Substitutions in an antibody Fv modelled against an XRE-family regulator

The target was an XRE-family DNA-binding transcriptional regulator from Paenibacillaceae.

Target sequence: MLIWMLRSLMADRGIWSGAELARLLEERAGYRLSAPSISALLTQQPRQMKADTLDALCTALDCTPGELWRHTPRGQAEGA

Starting Fv, numbered sequentially along each chain: VH: EVQLVESGGGLVQPGGSLRLSCAASGFTLSNSVVHWVRQAPGKGLEWVASILPEDGVTYYADSVKGRFTISADTSKNTAYLQMNSLRAEDTAVYYCARMSIFDPIFYWGQGTLVTVSS VL: DIQMTQSPSSLSASVGDRVTITCRASQSISDSLAWYQQKPGKAPKLLIYSASSLLSGVPSRFSGSRSGTDFTLTISSLQPEDFATYYCQQYGSRYPTFGQGTKVEIK

Modelled complex:
Amino acid sequence: MLIWMLRSLMADRGIWSGAELARLLEERAGYRLSAPSISALLTQQPRQMKADTLDALCTALDCTPGELWRHTPRGQAEGA
Amino acid sequence: EVQLVESGGGLVQPGGSLRLSCAASGFTLSNSVVHWVRQAPGKGLEWVASILPEDGVTYYADSVKGRFTISADTSKNTAYLQMNSLRAEDTAVYYCARMSIFDPIFYWGQGTLVTVSS
Amino acid sequence: DIQMTQSPSSLSASVGDRVTITCRASQSISDSLAWYQQKPGKAPKLLIYSASSLLSGVPSRFSGSRSGTDFTLTISSLQPEDFATYYCQQYGSRYPTFGQGTKVEIK
Repeated sequence: MLIWMLRSLMADRGIWSGAELARLLEERAGYRLSAPSISALLTQQPRQMKADTLDALCTALDCTPGELWRHTPRGQAEGA
Repeated sequence: EVQLVESGGGLVQPGGSLRLSCAASGFTLSNSVVHWVRQAPGKGLEWVASILPEDGVTYYADSVKGRFTISADTSKNTAYLQMNSLRAEDTAVYYCARMSIFDPIFYWGQGTLVTVSS
Repeated sequence: DIQMTQSPSSLSASVGDRVTITCRASQSISDSLAWYQQKPGKAPKLLIYSASSLLSGVPSRFSGSRSGTDFTLTISSLQPEDFATYYCQQYGSRYPTFGQGTKVEIK
């Protein structure tokens, strides 16, 4: 099971809004996402993602892919 | 229209407790960051605590950590600040402020006065 | 913690004056800075966000700029309703912090 951790990782790093995330993606990763794409990432768990987008998010947030998509092996519930 | 209304302030003795409420309208708390910010009489603005109501993530200023608890009830569209072990230096107007998770624009309530005095 | 050093703490000015208030962040916050106006007995009112973006409905005499970690609020021609206390606020870290305020008084 994968848990989407974007908003929590943002808050831990002092990134409180999608507008700020968009700016840091551009500043730190040279990567531009549209406002609707940012909004979708903040409100929904993505079913799939381009490797470039994943790389840019991890770069902007200084995190690993596993921190962004926290994995719990199948057959186990995520710890509450 | 976005609106925040604080309530629950009052006079309390040192060591006492109060619970502040921040009732929101014109937006949903689920897509919000809520901050409590206080202002002592004649002083500047001081951040107190923050919550992401949908995510349940909370942060506290060192001056209040362990004494104050921020919470939210998204079904009532209301955030709360439980203040325990109150001290004279906690005397202030307490503002509830909201930022959407999309844009860095703060909307402020009118404030509620907390006075901690013997 | 990111500290915001705001100057001056107070100033006296006349209607029509150009007023400049500065804030310095203790470390980089990019453009994550807001400016607020507060009148006695009222909540802070947002003027500028993202360092230089003027909130809709705020008069164009207000402007903001950034140079590195130095931020400036400028009132190009002070009006009677502008006598107030002004605060900067950063939101580029784990939680917001504020400058100590600048009281703008009538001369």

Nothing was tested at the bench; all structures and all changes in binding were computed.

The first step was VL D31A, in CDR-L1, where the aspartate only grazed target Arg23. The variant was predicted to bind much more tightly and became the parent. VL Ala31 packed against Arg23, and VL Pro96 gained contact with target Trp16. The aspartate had formed no salt bridge, so removing it probably cost little and may have eased repulsion from target Glu20 and Glu27.

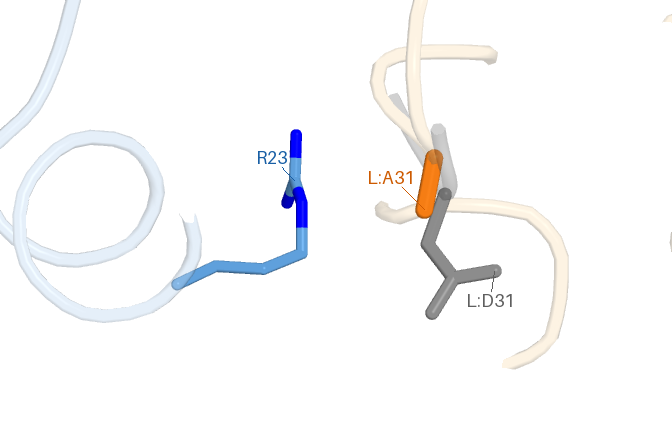
VL D31A beside target Arg23, with the old side chain gray, the new one orange and target residues blue. Throughout, dashed lines are the polar contacts of just the one model drawn; the text goes by what most predictions agree on, which may be fewer bonds.

VH M99F changed a CDR-H3 methionine that packed on target Trp16. The substitution was computed to be unfavorable and was dropped. Phenylalanine also lay against Trp16, but VH Ser50 lost its contact there, suggesting that the ring was too bulky for the shared space.

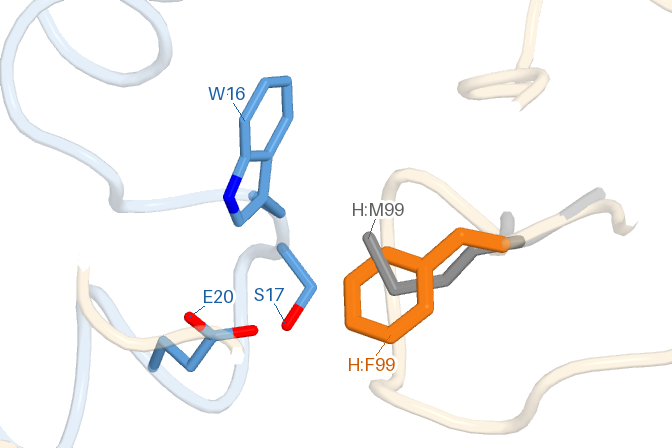
VH M99F with target Trp16, Ser17 and Glu20.

VL S30E replaced a CDR-L1 serine hydrogen-bonded to target Arg23 and Glu27. Weaker binding was predicted, and the serine stayed. Glutamate formed salt bridges with target Arg23 and Arg28 but brought its negative charge close to Glu27. A small, neutral hydroxyl, able to donate and accept hydrogen bonds, probably suited this mixture of charges better.

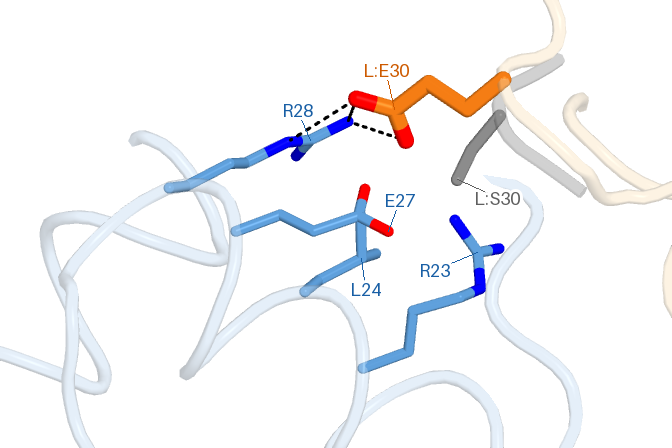
VL S30E with target Arg23, Leu24, Glu27 and Arg28.

In CDR-L3, VL P96I exchanged a proline that rested on target Trp16. This variant was predicted to bind more tightly and became the parent, now carrying VL D31A + VL P96I. Isoleucine made only marginal contact with Trp16, so the interface contacts did not explain the gain.

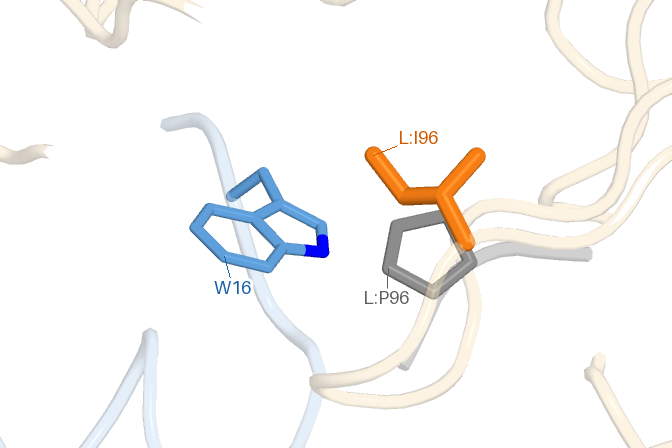
VL P96I with target Trp16.

VH D55P removed a CDR-H2 aspartate that packed against target Arg7 and formed a salt bridge with it. The change was computed to be unfavorable and was discarded. Proline merely brushed target Arg7 and Ser8, and VH Ser50 lost contact with target Trp16. A new hydrogen bond from the VH Glu54 backbone to Arg7 and packing of VL Tyr91 on Trp16 apparently could not make up for the lost ion pair.

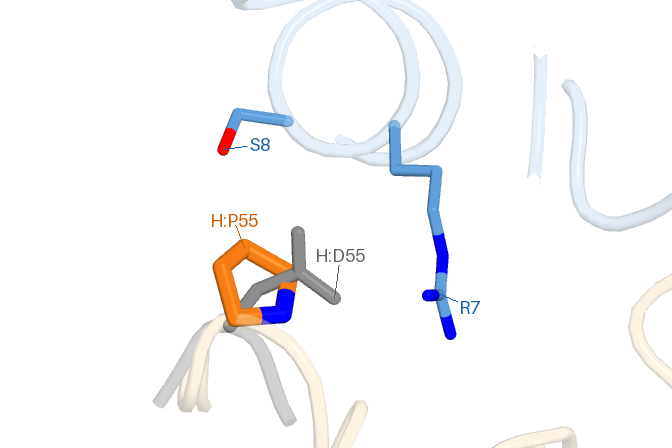
VH D55P with target Arg7 and Ser8.

The neighboring glutamate, changed by VH E54G, had only slight contact with target Arg7. The variant was predicted to bind more weakly than the parent, which was retained. Glycine remained at the fringe of Arg7. VL Tyr91 gained packing on target Trp16, but VL Ser30 lost its bond to target Glu27 and VL Ala31 its packing on target Arg23. The glutamate may have attracted Arg7 even without a salt bridge.

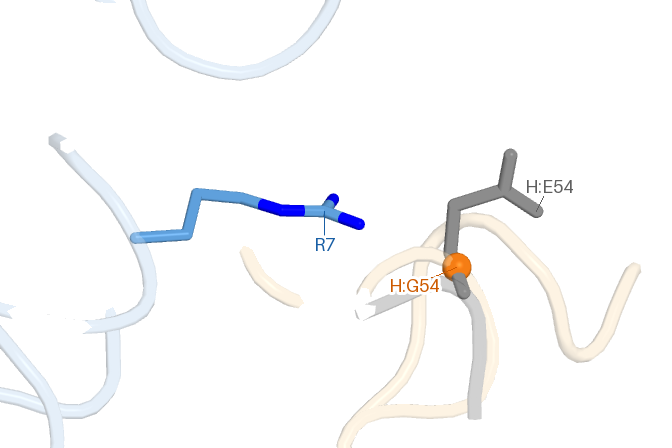
VH E54G with target Arg7.

VH S50Q lengthened a CDR-H2 serine that lay against target Trp16. Much weaker binding was predicted, and the substitution was set aside. Glutamine still packed on Trp16, but VH His35 no longer did, and VH Tyr59 lost a hydrogen bond to target Asp12. VL Arg94 gained a salt bridge to Asp12, and VH Glu54 packed on target Arg7. The longer side chain probably crowded the tryptophan's pocket.

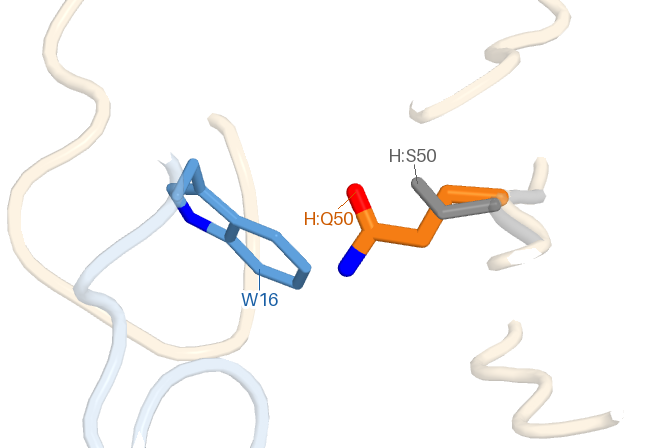
VH S50Q with target Trp16.

VH S50M put a nonpolar side chain in place of the same serine beside target Trp16. It was computed to be strongly unfavorable, and serine was kept. Methionine packed on Trp16, as did VL Tyr91, and VL Arg94 again paired with target Asp12. However, VH His35 lost Trp16, VH Tyr59 its bond to the Asp12 backbone, and VL Ser30 its bond to target Glu27. Similar results from polar and nonpolar replacements pointed to size as the problem.

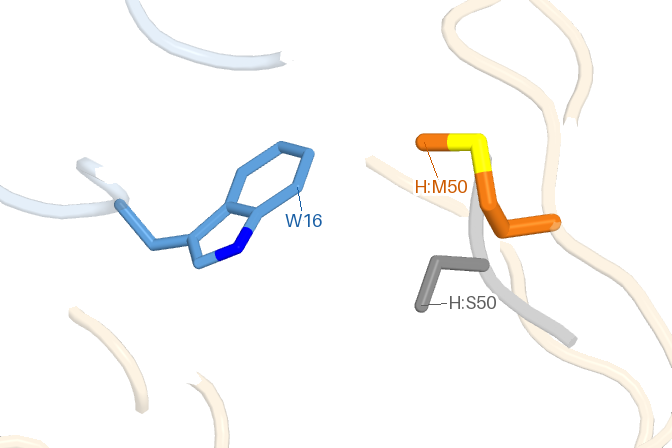
VH S50M with target Trp16.

VH P104V altered a CDR-H3 proline that lightly touched target Ser17, Ala19 and Glu20. The variant was predicted to bind far more weakly and was not kept. Valine packed on Glu20 and VL Tyr91 on target Trp16, but VH Ser50 and VH Leu52 lost contact with Trp16. The backbone hydrogen bond between VH Phe102 and target Gly18 also disappeared. Proline restricts backbone rotation and may have held the loop in its binding shape.

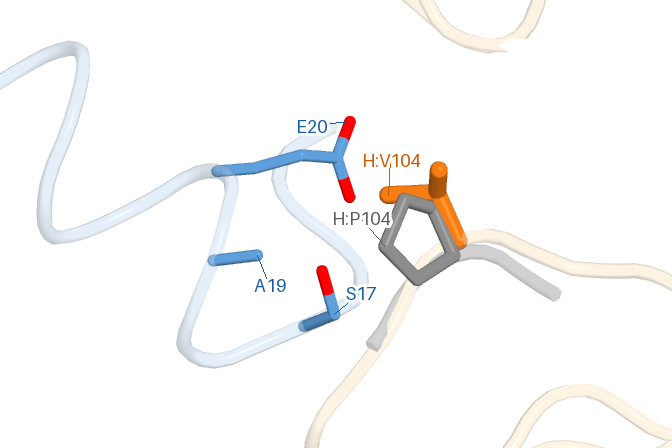
VH P104V with target Ser17, Ala19 and Glu20.

VH P104M placed a flexible, unbranched side chain at that lightly contacting position. This was computed to be unfavorable, leaving the parent unchanged. Methionine packed on target Glu20 and VL Tyr91 on target Trp16, but the bond from VH Phe102 to target Gly18 was again lost. So were the VL Ala31 contact with target Arg23 and the VL Ser93 backbone bond to Trp16. Extra packing seemed a poor exchange for proline's rigidity.

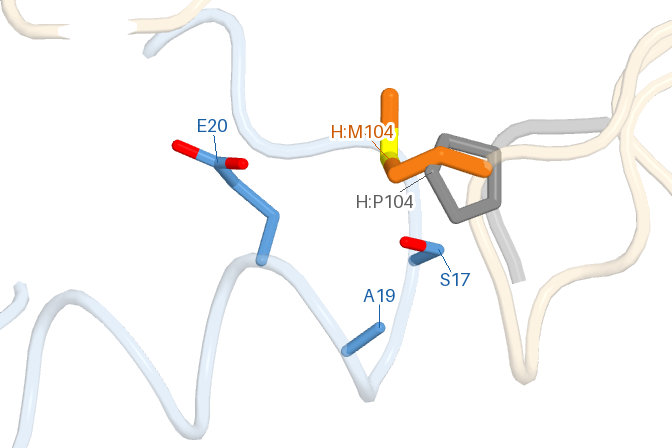
VH P104M with target Ser17, Ala19 and Glu20.

VH I101R replaced a CDR-H3 isoleucine that packed on target Arg7 and Leu42 and shared a backbone hydrogen bond with target Gly18. Predicted binding was much weaker, so isoleucine remained. Arginine kept these contacts and added a bond to the Leu42 backbone, but placed a positive charge beside Arg7. Repulsion was the likely cause, and hydrogen bonds were lost from VH Ser30 to Arg7, VH Phe102 to Gly18 and VL Ser30 to target Glu27.

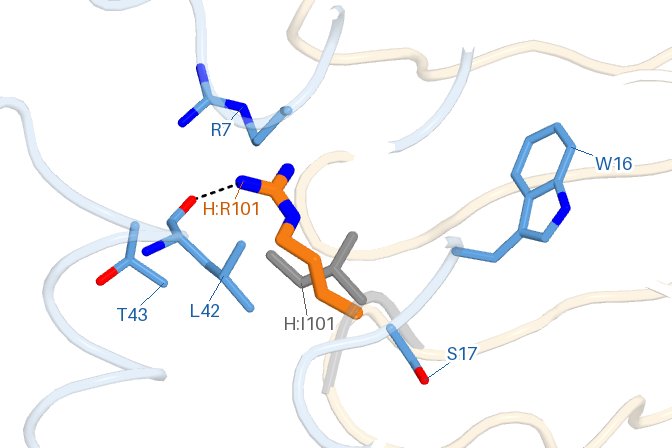
VH I101R with target Arg7, Trp16, Ser17, Leu42 and Thr43.

In CDR-H1, VH S30Q changed a serine whose backbone was hydrogen-bonded to target Arg7. The variant was predicted to bind about as tightly as the parent and was not adopted. Glutamine preserved the bond, while VH Val57 gained packing on target Ser8 and VH Tyr59 on target Asp12. Because the bond came from the main chain, the side chain probably mattered little.

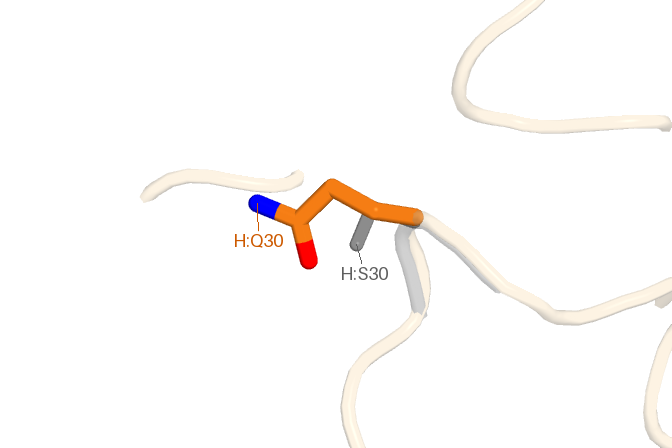
VH S30Q, with no target residue near enough to be drawn.

VH E54Y introduced an aromatic ring in place of the glutamate at the edge of target Arg7. The substitution was computed to be unfavorable and was dropped. Tyrosine did pack on Arg7, but like glycine it removed a negative charge, which may have been worth more than the added contact.

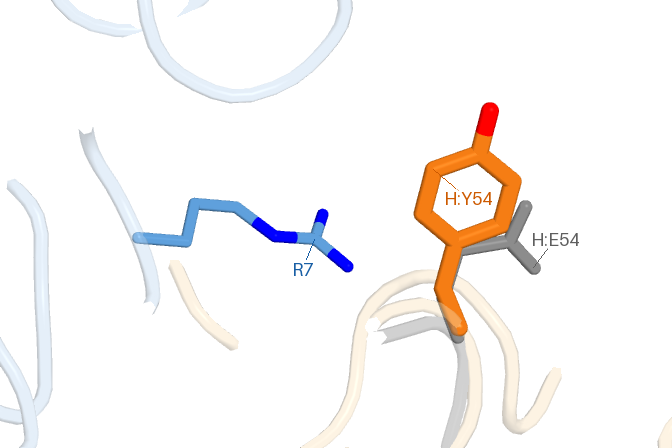
VH E54Y with target Arg7.

VH M99H returned to the methionine lying against target Trp16. Tighter binding was predicted, and the substitution joined VL D31A + VL P96I in the parent. Histidine maintained the Trp16 contact, while VH Tyr59 gained packing on target Asp12 and VH Pro104 on target Glu20. Smaller and more polar than phenylalanine, its ring may have fitted beside the tryptophan without displacing its neighbors.

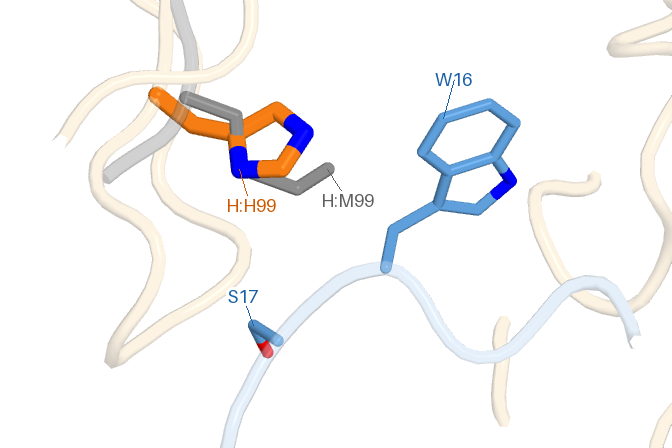
VH M99H with target Trp16 and Ser17.

VH F102L changed a CDR-H3 phenylalanine that packed on target Ser39, Leu42 and Thr43 and made backbone hydrogen bonds with target Gly18 and Ala19. The effect was computed to be roughly neutral, and the parent stood. Leucine lost Thr43 but kept the other contacts and both bonds, suggesting that an aromatic ring was not essential here.

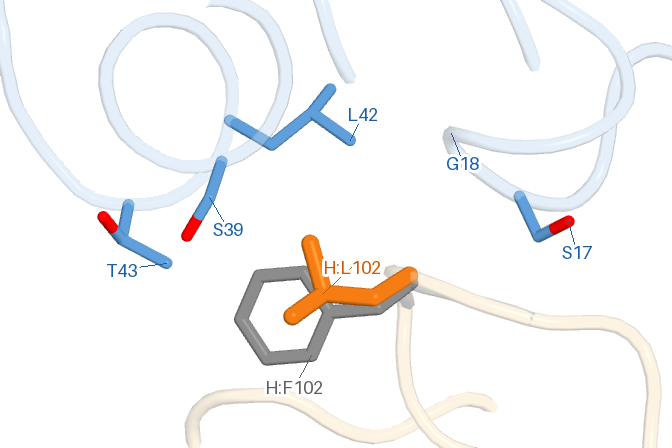
VH F102L with target Ser17, Gly18, Ser39, Leu42 and Thr43.

VH E54Y was then made in the parent containing VH His99, where the glutamate still only skimmed target Arg7. This variant was predicted to bind more weakly and was discarded. Tyrosine packed on Arg7 as before, and the repeated outcome supported a preference for the acidic side chain.

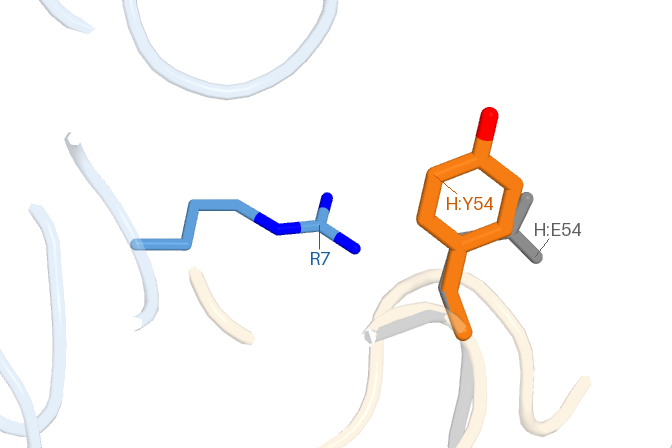
VH E54Y in the VH His99 background, with target Arg7.

VL S30Y enlarged the serine that hydrogen-bonded to target Arg23 and Glu27. The change was computed to be highly unfavorable and was not carried forward. Tyrosine packed on target Leu24 and Arg28 and hydrogen-bonded to Arg28, but gave up both original bonds. Like glutamate, it was probably unable to serve the two oppositely charged partners as serine did.

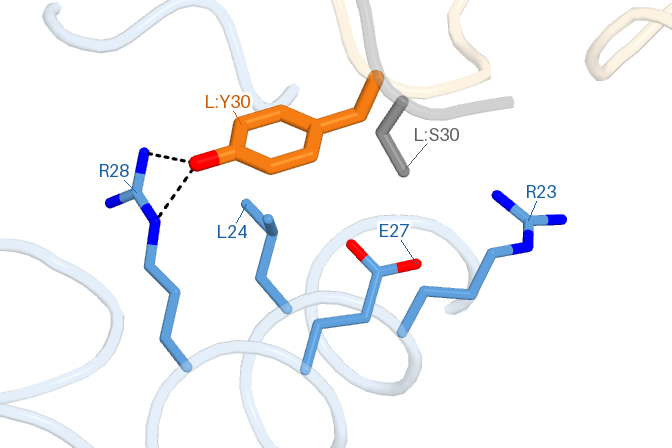
VL S30Y with target Arg23, Leu24, Glu27 and Arg28.

VH P104K replaced the proline, which now packed on target Glu20. The variant was predicted to bind much more weakly, and proline was retained. Lysine packed on target Ser17 and Glu20 but formed no salt bridge. The contacts alone did not account for so large a loss, although all three replacements were consistent with a need for proline's backbone constraint.

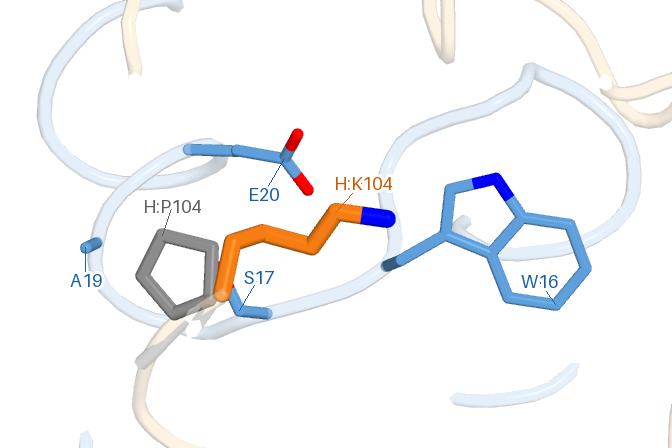
VH P104K with target Trp16, Ser17, Ala19 and Glu20.

The best design combined VL D31A + VL P96I + VH M99H. It had a confidently modelled interface and was predicted to bind much more tightly than the starting Fv.

Final sequence: VH: EVQLVESGGGLVQPGGSLRLSCAASGFTLSNSVVHWVRQAPGKGLEWVASILPEDGVTYYADSVKGRFTISADTSKNTAYLQMNSLRAEDTAVYYCARHSIFDPIFYWGQGTLVTVSS VL: DIQMTQSPSSLSASVGDRVTITCRASQSISASLAWYQQKPGKAPKLLIYSASSLLSGVPSRFSGSRSGTDFTLTISSLQPEDFATYYCQQYGSRYITFGQGTKVEIK

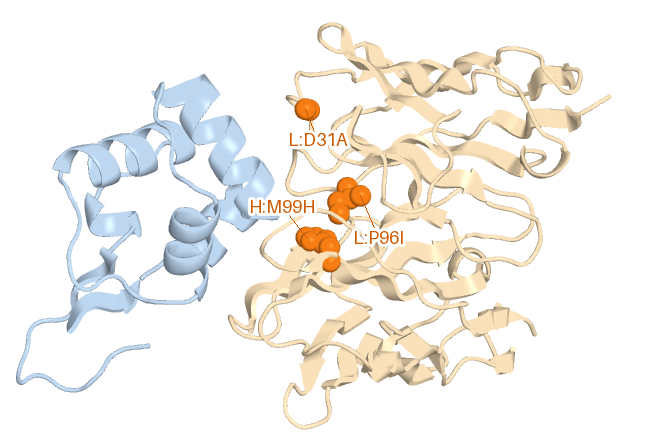
The final complex, with the target pale blue, the Fv pale orange and the side chains that differ from the start as orange spheres.

The predictions favored a close, uncrowded fit around target Trp16, supplied by VH Val33, His35, Ser50, Leu52, Tyr59 and His99, with a backbone bond from VL Ser93. VH position 50 was best left small, and VH position 99 preferred histidine to methionine or phenylalanine. VL position 96 preferred isoleucine to proline for reasons the contacts did not reveal. VH Tyr59 also hydrogen-bonded to target Asp12.

Around target Arg7, the predictions favored acidic residues at VH positions 54 and 55 and nonpolar isoleucine at VH position 101. VH Ile101 and Phe102 made backbone bonds to target Gly18 and Ala19, probably supported by VH Pro104, and either phenylalanine or leucine served against target Leu42. The charged patch of target Glu20, Arg23 and Glu27 was met by small, neutral VL Ser30, Ala31 and Ser32, with VL Tyr91 packing on Glu20. The changes to avoid were added bulk beside Trp16, like charges next to Arg7 or Glu27, loss of the CDR-H3 proline, and new packing gained at the expense of established hydrogen bonds.